# A nanobody against a DUF2007 domain-containing protein

A tyrosine on a β-strand marked this binding site, offering a ring to pack against and polar groups for hydrogen bonds. It belonged to the target, a DUF2007 domain-containing protein from Bacillota. All structures and changes in binding described here were computed, not measured.

Target sequence: MEAFPVWTVVYITPNVTEAETIRDHLSREGVLVRLRKIGPEDGDGQSLEILVPEAEVGEALEVLNTL

Starting nanobody: QVQLVESGGGSVQAGGSLRLSCAASGTVSSIRTVGWFRQAPGKEREGVAALRIVLGLTYYADSVKGRFTVSLDNAKNTVYLQMNSLKPEDTALYYCAAALRLGGYQLAPASYDYWGQGTQVTVSA

Predicted structure:
Amino acid sequence: MEAFPVWTVVYITPNVTEAETIRDHLSREGVLVRLRKIGPEDGDGQSLEILVPEAEVGEALEVLNTL
Amino acid sequence: QVQLVESGGGSVQAGGSLRLSCAASGTVSSIRTVGWFRQAPGKEREGVAALRIVLGLTYYADSVKGRFTVSLDNAKNTVYLQMNSLKPEDTALYYCAAALRLGGYQLAPASYDYWGQGTQVTVSA
């Protein structure tokens, strides 16, 4: 039985395609990933946060450094 | 230890086209993002277009979408900005810039580590 992971933000972008592409790269390397919308509900200023479990932040950052 | 040299600027009538080149040298394998910026007299430098090299993603300011295209020639270590349907409002000094790390807003000057000298584009009515 697994404890709830602490989710840590490793990347923020206003671009959905960029967020989804980075998520796909992280998932391919075995990193568990969540996307979370932040900012005003209707339009300008919205961003996507890319979150990974705290234990996987090191791996996630290594992948990000290759992108 | 990256050097960027822009070329291809010049004068053109409205509706015309120009292709700018940004030749990179030095530790070019470290470049993650190339951006194009412009600065008109009395205005702040603004982002025009960007390419995330490894991700293969392109980004454009709303004012140039559909008219400008950024592309890469890996064999020549050169990034291009194809500018079509040019308007007098596009008149500016155009710069290319490089970032060695993924991150930051792609069209923000603060996201970039290295800058070229700029090439002038002048569009007459």

Numbering runs sequentially along each chain rather than following an antibody scheme. Mutations always refer to the nanobody.

The site included the target's strand residue Tyr11, helical Glu18 and Ile22, and loop residues Pro14 and Leu67. The nanobody initially contacted it through Arg32 in CDR1; Arg52, Val54, Leu55, Leu57 and Tyr59 in CDR2; and Leu102, Tyr105 and Gln106 in CDR3. Each variant was built on the running best and compared with it.

## Leu55→Asn + Leu102→Trp

This variant ranked far worse, with no reliable pose. Both leucines had packed against the target's Ile22 and Leu67, and Leu102 also against Tyr11. Polar asparagine and bulky tryptophan could each have been a poor fit for that hydrophobic surface.

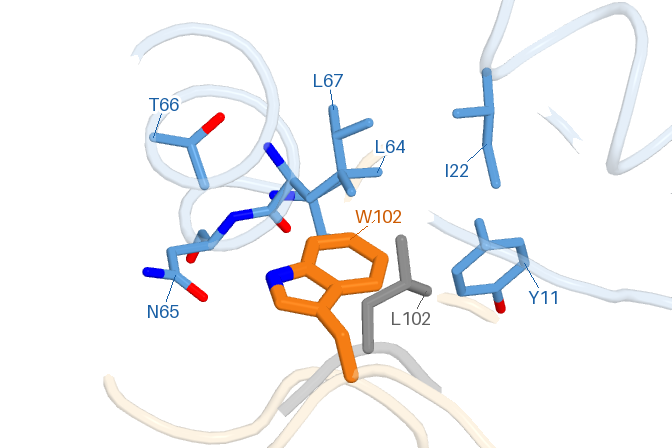
Leu102→Trp overlaid on the earlier pose near the target's Tyr11, Ile22 and Leu67, with the old side chain gray, the new one orange and target residues blue. Only one of the repeated predictions is pictured each time, with dashes for its possible hydrogen bonds; the text counts only contacts that most of the models share.

## Val54→Leu + Tyr105→Leu

The modelled interaction became much weaker, and the nanobody could not be placed confidently. Val54 had rested on the target's Leu67, and Tyr105 on Pro14. Both replacements were hydrophobic, suggesting that shape also mattered.

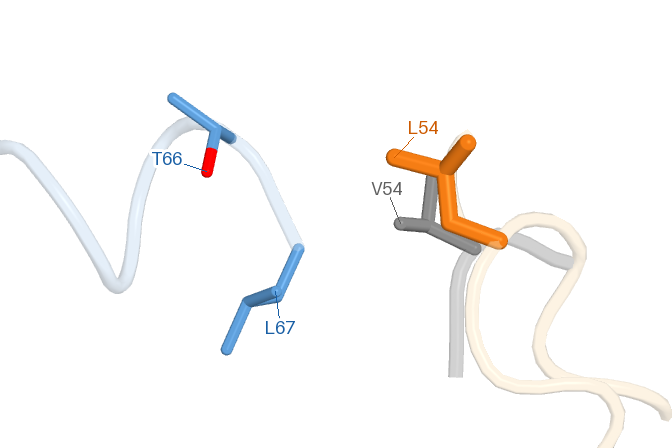
Val54→Leu overlaid on the earlier pose beside the target's Thr66 and Leu67.

## Arg52→Lys + Gly103→Asn

Predicted affinity increased, making this the running best. Lys52 kept arginine's salt bridge to the target's Glu18 and hydrogen bond to Tyr11, and added packing on Glu18. Asn103 and neighboring Gly104 gained backbone hydrogen bonds to Tyr11. These gains may have outweighed two losses: Leu57's contact with the target's Thr17 and Gln106's hydrogen bond to Glu18.

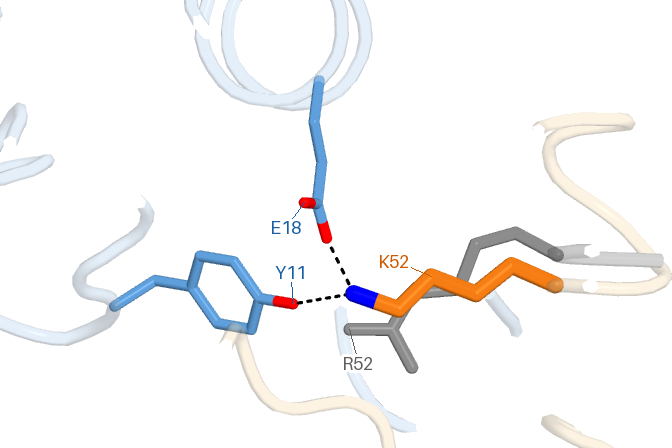
Arg52→Lys with the target's Tyr11 and Glu18.

## Leu100→Thr + Asp113→Asn

The pair was predicted to be tolerated, ranking about the same, and was not kept. Neither CDR3 position touched the target consistently before or after.

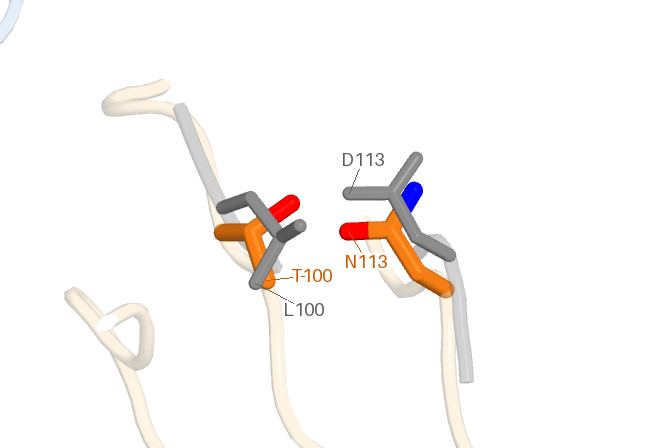
Leu100→Thr + Asp113→Asn, with no target residue close enough to draw.

## Leu102→Lys + Gln106→Tyr

These mutations were predicted to be highly damaging and left the pose uncertain. Leu102 had packed on the target's Tyr11 and Leu67, while Gln106 only grazed Glu18. Placing a charge against hydrophobic residues was a plausible cost, though the added ring could also have interfered.

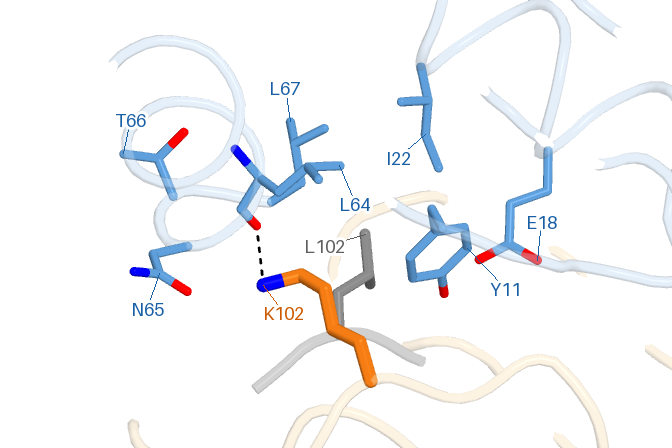
Leu102→Lys among the target's Tyr11, Glu18, Ile22 and Leu67.

## Leu57→Ser + Leu102→Asn

Predicted affinity fell sharply, and no dependable pose emerged. Leu57 had lain against the target's Glu18, and Leu102 against Tyr11 and Leu67. The smaller, polar replacements probably offered too little nonpolar surface.

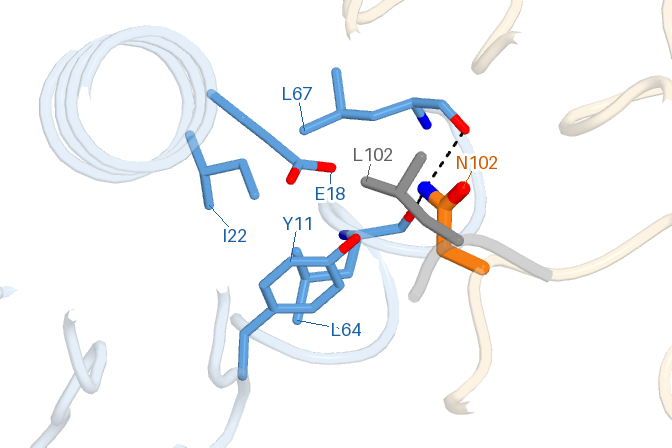
Leu102→Asn near the target's Tyr11, Ile22 and Leu67.

## Lys52→Arg + Tyr59→Ala

The variant ranked much worse and lacked a trustworthy pose. Lys52 had engaged the target's Tyr11 and Glu18, while Tyr59 packed on Asn15 and hydrogen-bonded to Glu18. Arginine had formed the salt bridge in the starting design, and alanine could not make tyrosine's hydrogen bond, but these contacts did not establish the cause.

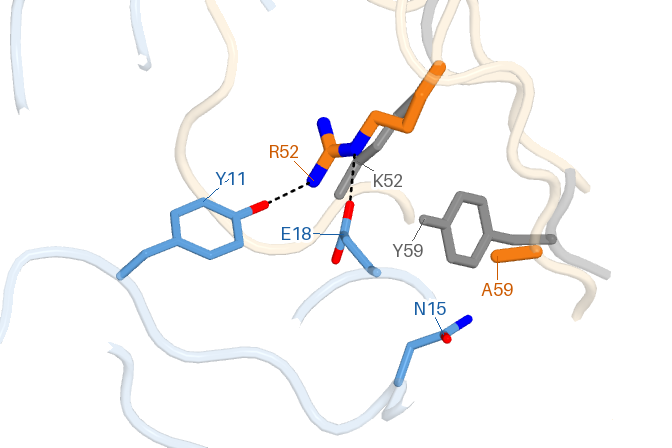
Lys52→Arg + Tyr59→Ala with the target's Tyr11, Asn15 and Glu18.

## Arg32→Glu + Leu55→Phe

This combination was computed to be very unfavorable, with no convincing placement. Arg32 had hydrogen-bonded to the backbone of the target's Asn65 and packed on Leu67. Glutamate reversed the charge and could not donate such a bond, while phenylalanine may have fitted poorly where Leu55 met Ile22 and Leu67.

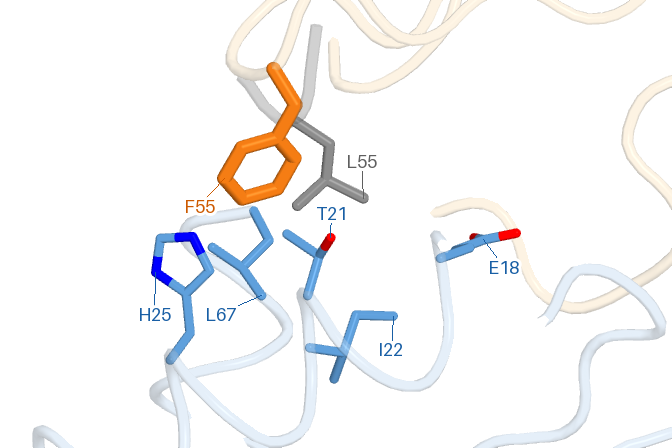
Leu55→Phe overlaid on the earlier pose near the target's Thr21, Ile22, His25 and Leu67.

## Leu100→Thr + Tyr105→Phe + Gln106→Pro + Ala110→Ser

The modelled interaction got stronger, and all four mutations were carried forward. Tyr105 had by then only brushed the target's Ile12, whereas Phe105 packed on Pro14, a favorable partner for aromatic rings. Pro106 gave up glutamine's marginal contact with Glu18, and positions 100 and 110 still made no lasting contact. Better ring packing or a proline-stiffened CDR3 might have helped, but neither was tested separately.

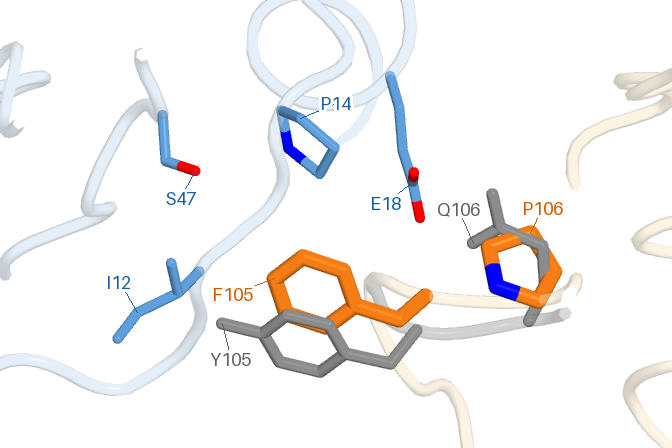
Tyr105→Phe + Gln106→Pro with the target's Ile12, Pro14, Glu18 and Ser47.

## Leu55→Trp + Phe105→Leu

Predicted affinity decreased steeply, and the pose became unreliable. Tryptophan may have crowded Leu55's place on the target's Ile22 and Leu67, while Leu105 lacked the flat face that had covered Pro14.

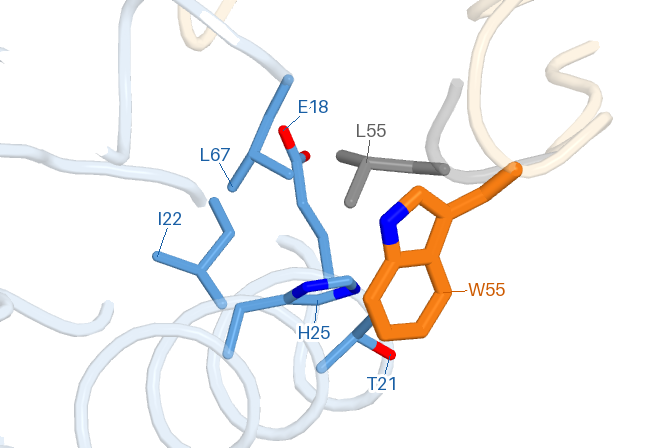
Leu55→Trp overlaid on the earlier pose near the target's Thr21, Ile22, His25 and Leu67.

## Tyr59→Asp + Asp113→Asn

The pair was predicted to be advantageous and became the running best. The contacts did not explain why. Asp59 gave up tyrosine's interactions with the target's Asn15 and Glu18, Lys52 lost its hydrogen bond to Tyr11, and position 113 remained out of steady contact. Evidently Tyr59's contacts were dispensable in this background.

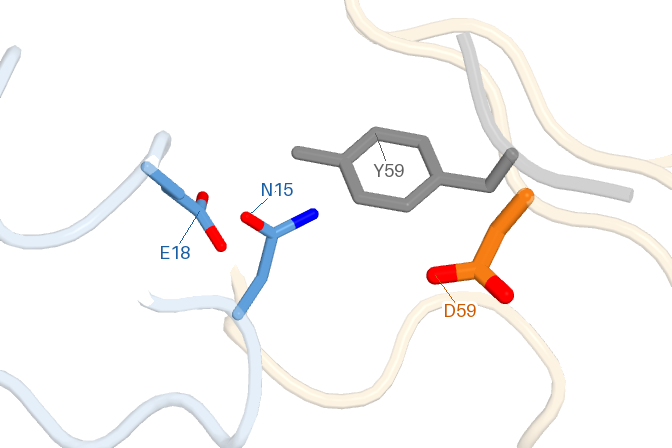
Tyr59→Asp near the target's Asn15 and Glu18.

## Leu55→Tyr + Gly104→Phe

This variant ranked far worse and could not be positioned reliably. Leu55 had packed on the target's Leu67, and Gly104 had made a backbone hydrogen bond to Tyr11. Either ring might have obstructed a close approach, particularly where glycine had carried no side chain.

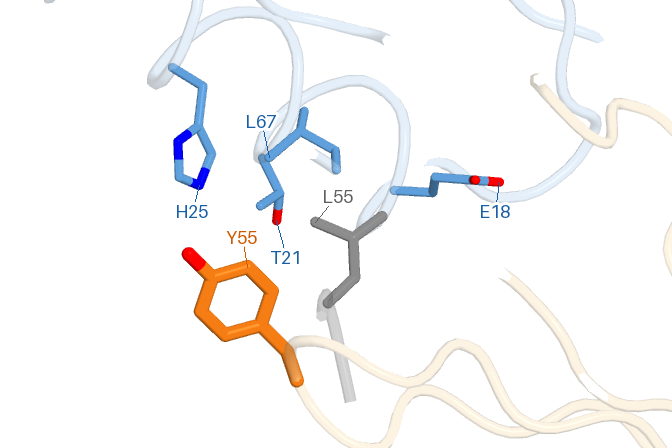
Leu55→Tyr overlaid on the earlier pose near the target's Glu18, Thr21, His25 and Leu67.

## Arg32→Lys + Val54→Thr + Leu102→Tyr + Asn103→Lys

Together these were computed to be strongly unfavorable, leaving no credible pose. The original residues had spanned the site, from Arg32's hydrogen bond with the target's Asn65, through the packing of Val54 and Leu102 on Leu67, to Asn103's backbone bond with Tyr11. No single mutation could be blamed.

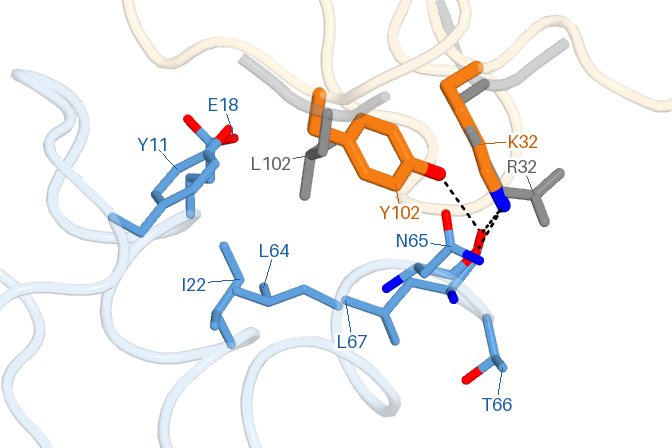
Leu102→Tyr + Arg32→Lys with the target's Tyr11, Ile22, Asn65, Thr66 and Leu67.

## Asn103→Gly + Phe105→Leu

The modelled interaction weakened greatly, although a pose remained. Gly103 kept the backbone hydrogen bond to the target's Tyr11, but Gly104 lost its own. Leu105 still touched Pro14 but lost phenylalanine's packing on Ile12. Leu55 regained contact with Ile22, apparently too little to offset a looser CDR3 fit.

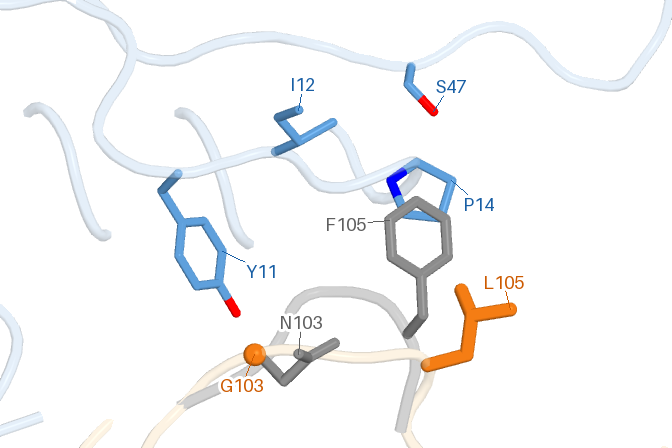
Phe105→Leu + Asn103→Gly with the target's Tyr11, Ile12, Pro14 and Ser47.

## Leu55→Ala + Leu57→Phe + Gly104→Arg + Phe105→Leu

The set was predicted to be severely damaging, and its placement was uncertain. In CDR2, it altered the leucines touching the target's Leu67 and Glu18. In CDR3, it added a long, charged side chain by Tyr11 and removed the ring covering Ile12 and Pro14. Any of these could have contributed.

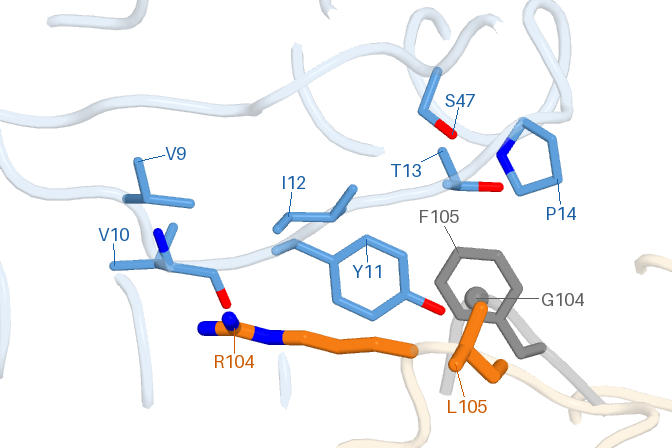
Gly104→Arg + Phe105→Leu near the target's Tyr11, Ile12, Thr13 and Pro14.

## Val54→Ser + Leu102→Val

Predicted affinity dropped substantially, with a pose still discernible. Ser54 kept the contact with the target's Leu67, and Lys52 recovered its hydrogen bond to Tyr11. Val102, however, touched only Tyr11, losing Ile22 and Leu67. Valine was probably too short to span the patch, though serine's polarity may also have contributed.

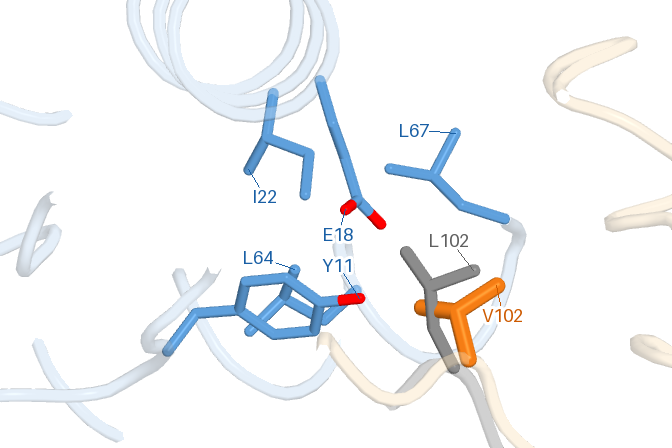
Leu102→Val with the target's Tyr11, Ile22 and Leu67.

## Leu102→Tyr + Phe105→Leu

This variant ranked much worse, without a dependable pose. It added a ring where Leu102 had fitted among the target's Tyr11, Ile22 and Leu67, and removed one from Ile12 and Pro14. The two patches seemed to favor different shapes.

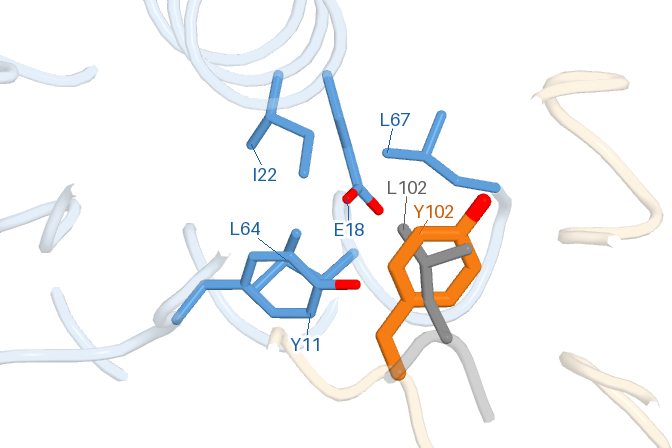
Leu102→Tyr near the target's Tyr11, Glu18, Ile22 and Leu67.

## Leu55→Thr + Gly104→Ser

The modelled interaction became far weaker, and no reliable pose was found. Threonine offered less hydrophobic reach than Leu55 toward the target's Leu67. Even serine may have disturbed the backbone geometry that let Gly104 bond to Tyr11.

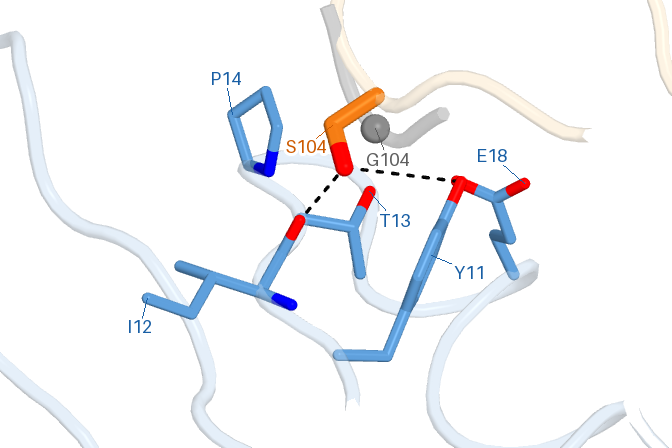
Gly104→Ser near the target's Tyr11, Ile12, Thr13 and Pro14.

## What the predictions favor

The best design carried Arg52→Lys + Tyr59→Asp + Leu100→Thr + Gly103→Asn + Tyr105→Phe + Gln106→Pro + Ala110→Ser + Asp113→Asn. It ranked far better than the start, and its predicted interface was moderately confident.

Final nanobody: QVQLVESGGGSVQAGGSLRLSCAASGTVSSIRTVGWFRQAPGKEREGVAALKIVLGLTDYADSVKGRFTVSLDNAKNTVYLQMNSLKPEDTALYYCAAATRLNGFPLAPSSYNYWGQGTQVTVSA

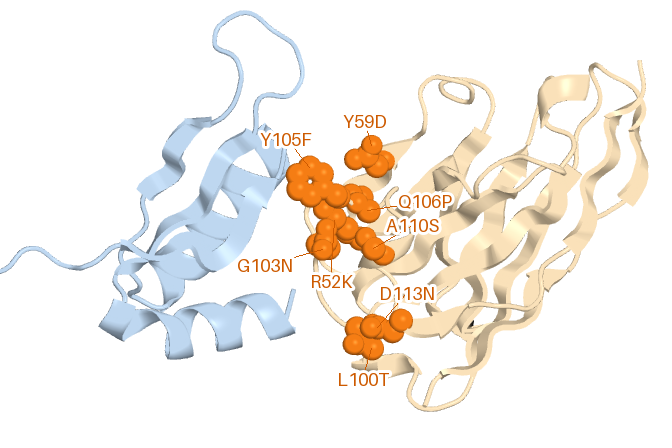
The final complex, with the target pale blue, the nanobody pale orange and side chains that differ from the start as orange spheres.

Because mutations always came in groups, the preferences at individual positions remain inferences. The predictions favored aliphatic packing, with Leu102 spanning the target's Tyr11, Ile22 and Leu67, and Val54 and Leu55 also covering Leu67. In CDR3, they favored Asn103 and Gly104 making backbone hydrogen bonds to Tyr11, followed by an aromatic Phe105 on Ile12 and Pro14. The target's Glu18 was suited by a positive Lys52, with Leu57 alongside, while Arg32 bonded to the backbone of Asn65 and packed on Thr66 and Leu67.

Nanobody positions 59, 100, 106, 110 and 113 accepted changes without supplying steady contacts. The predictions argued against larger, smaller or polar replacements for Leu55 and Leu102, against adding a side chain at Gly104, and against trading the ring at position 105 for leucine.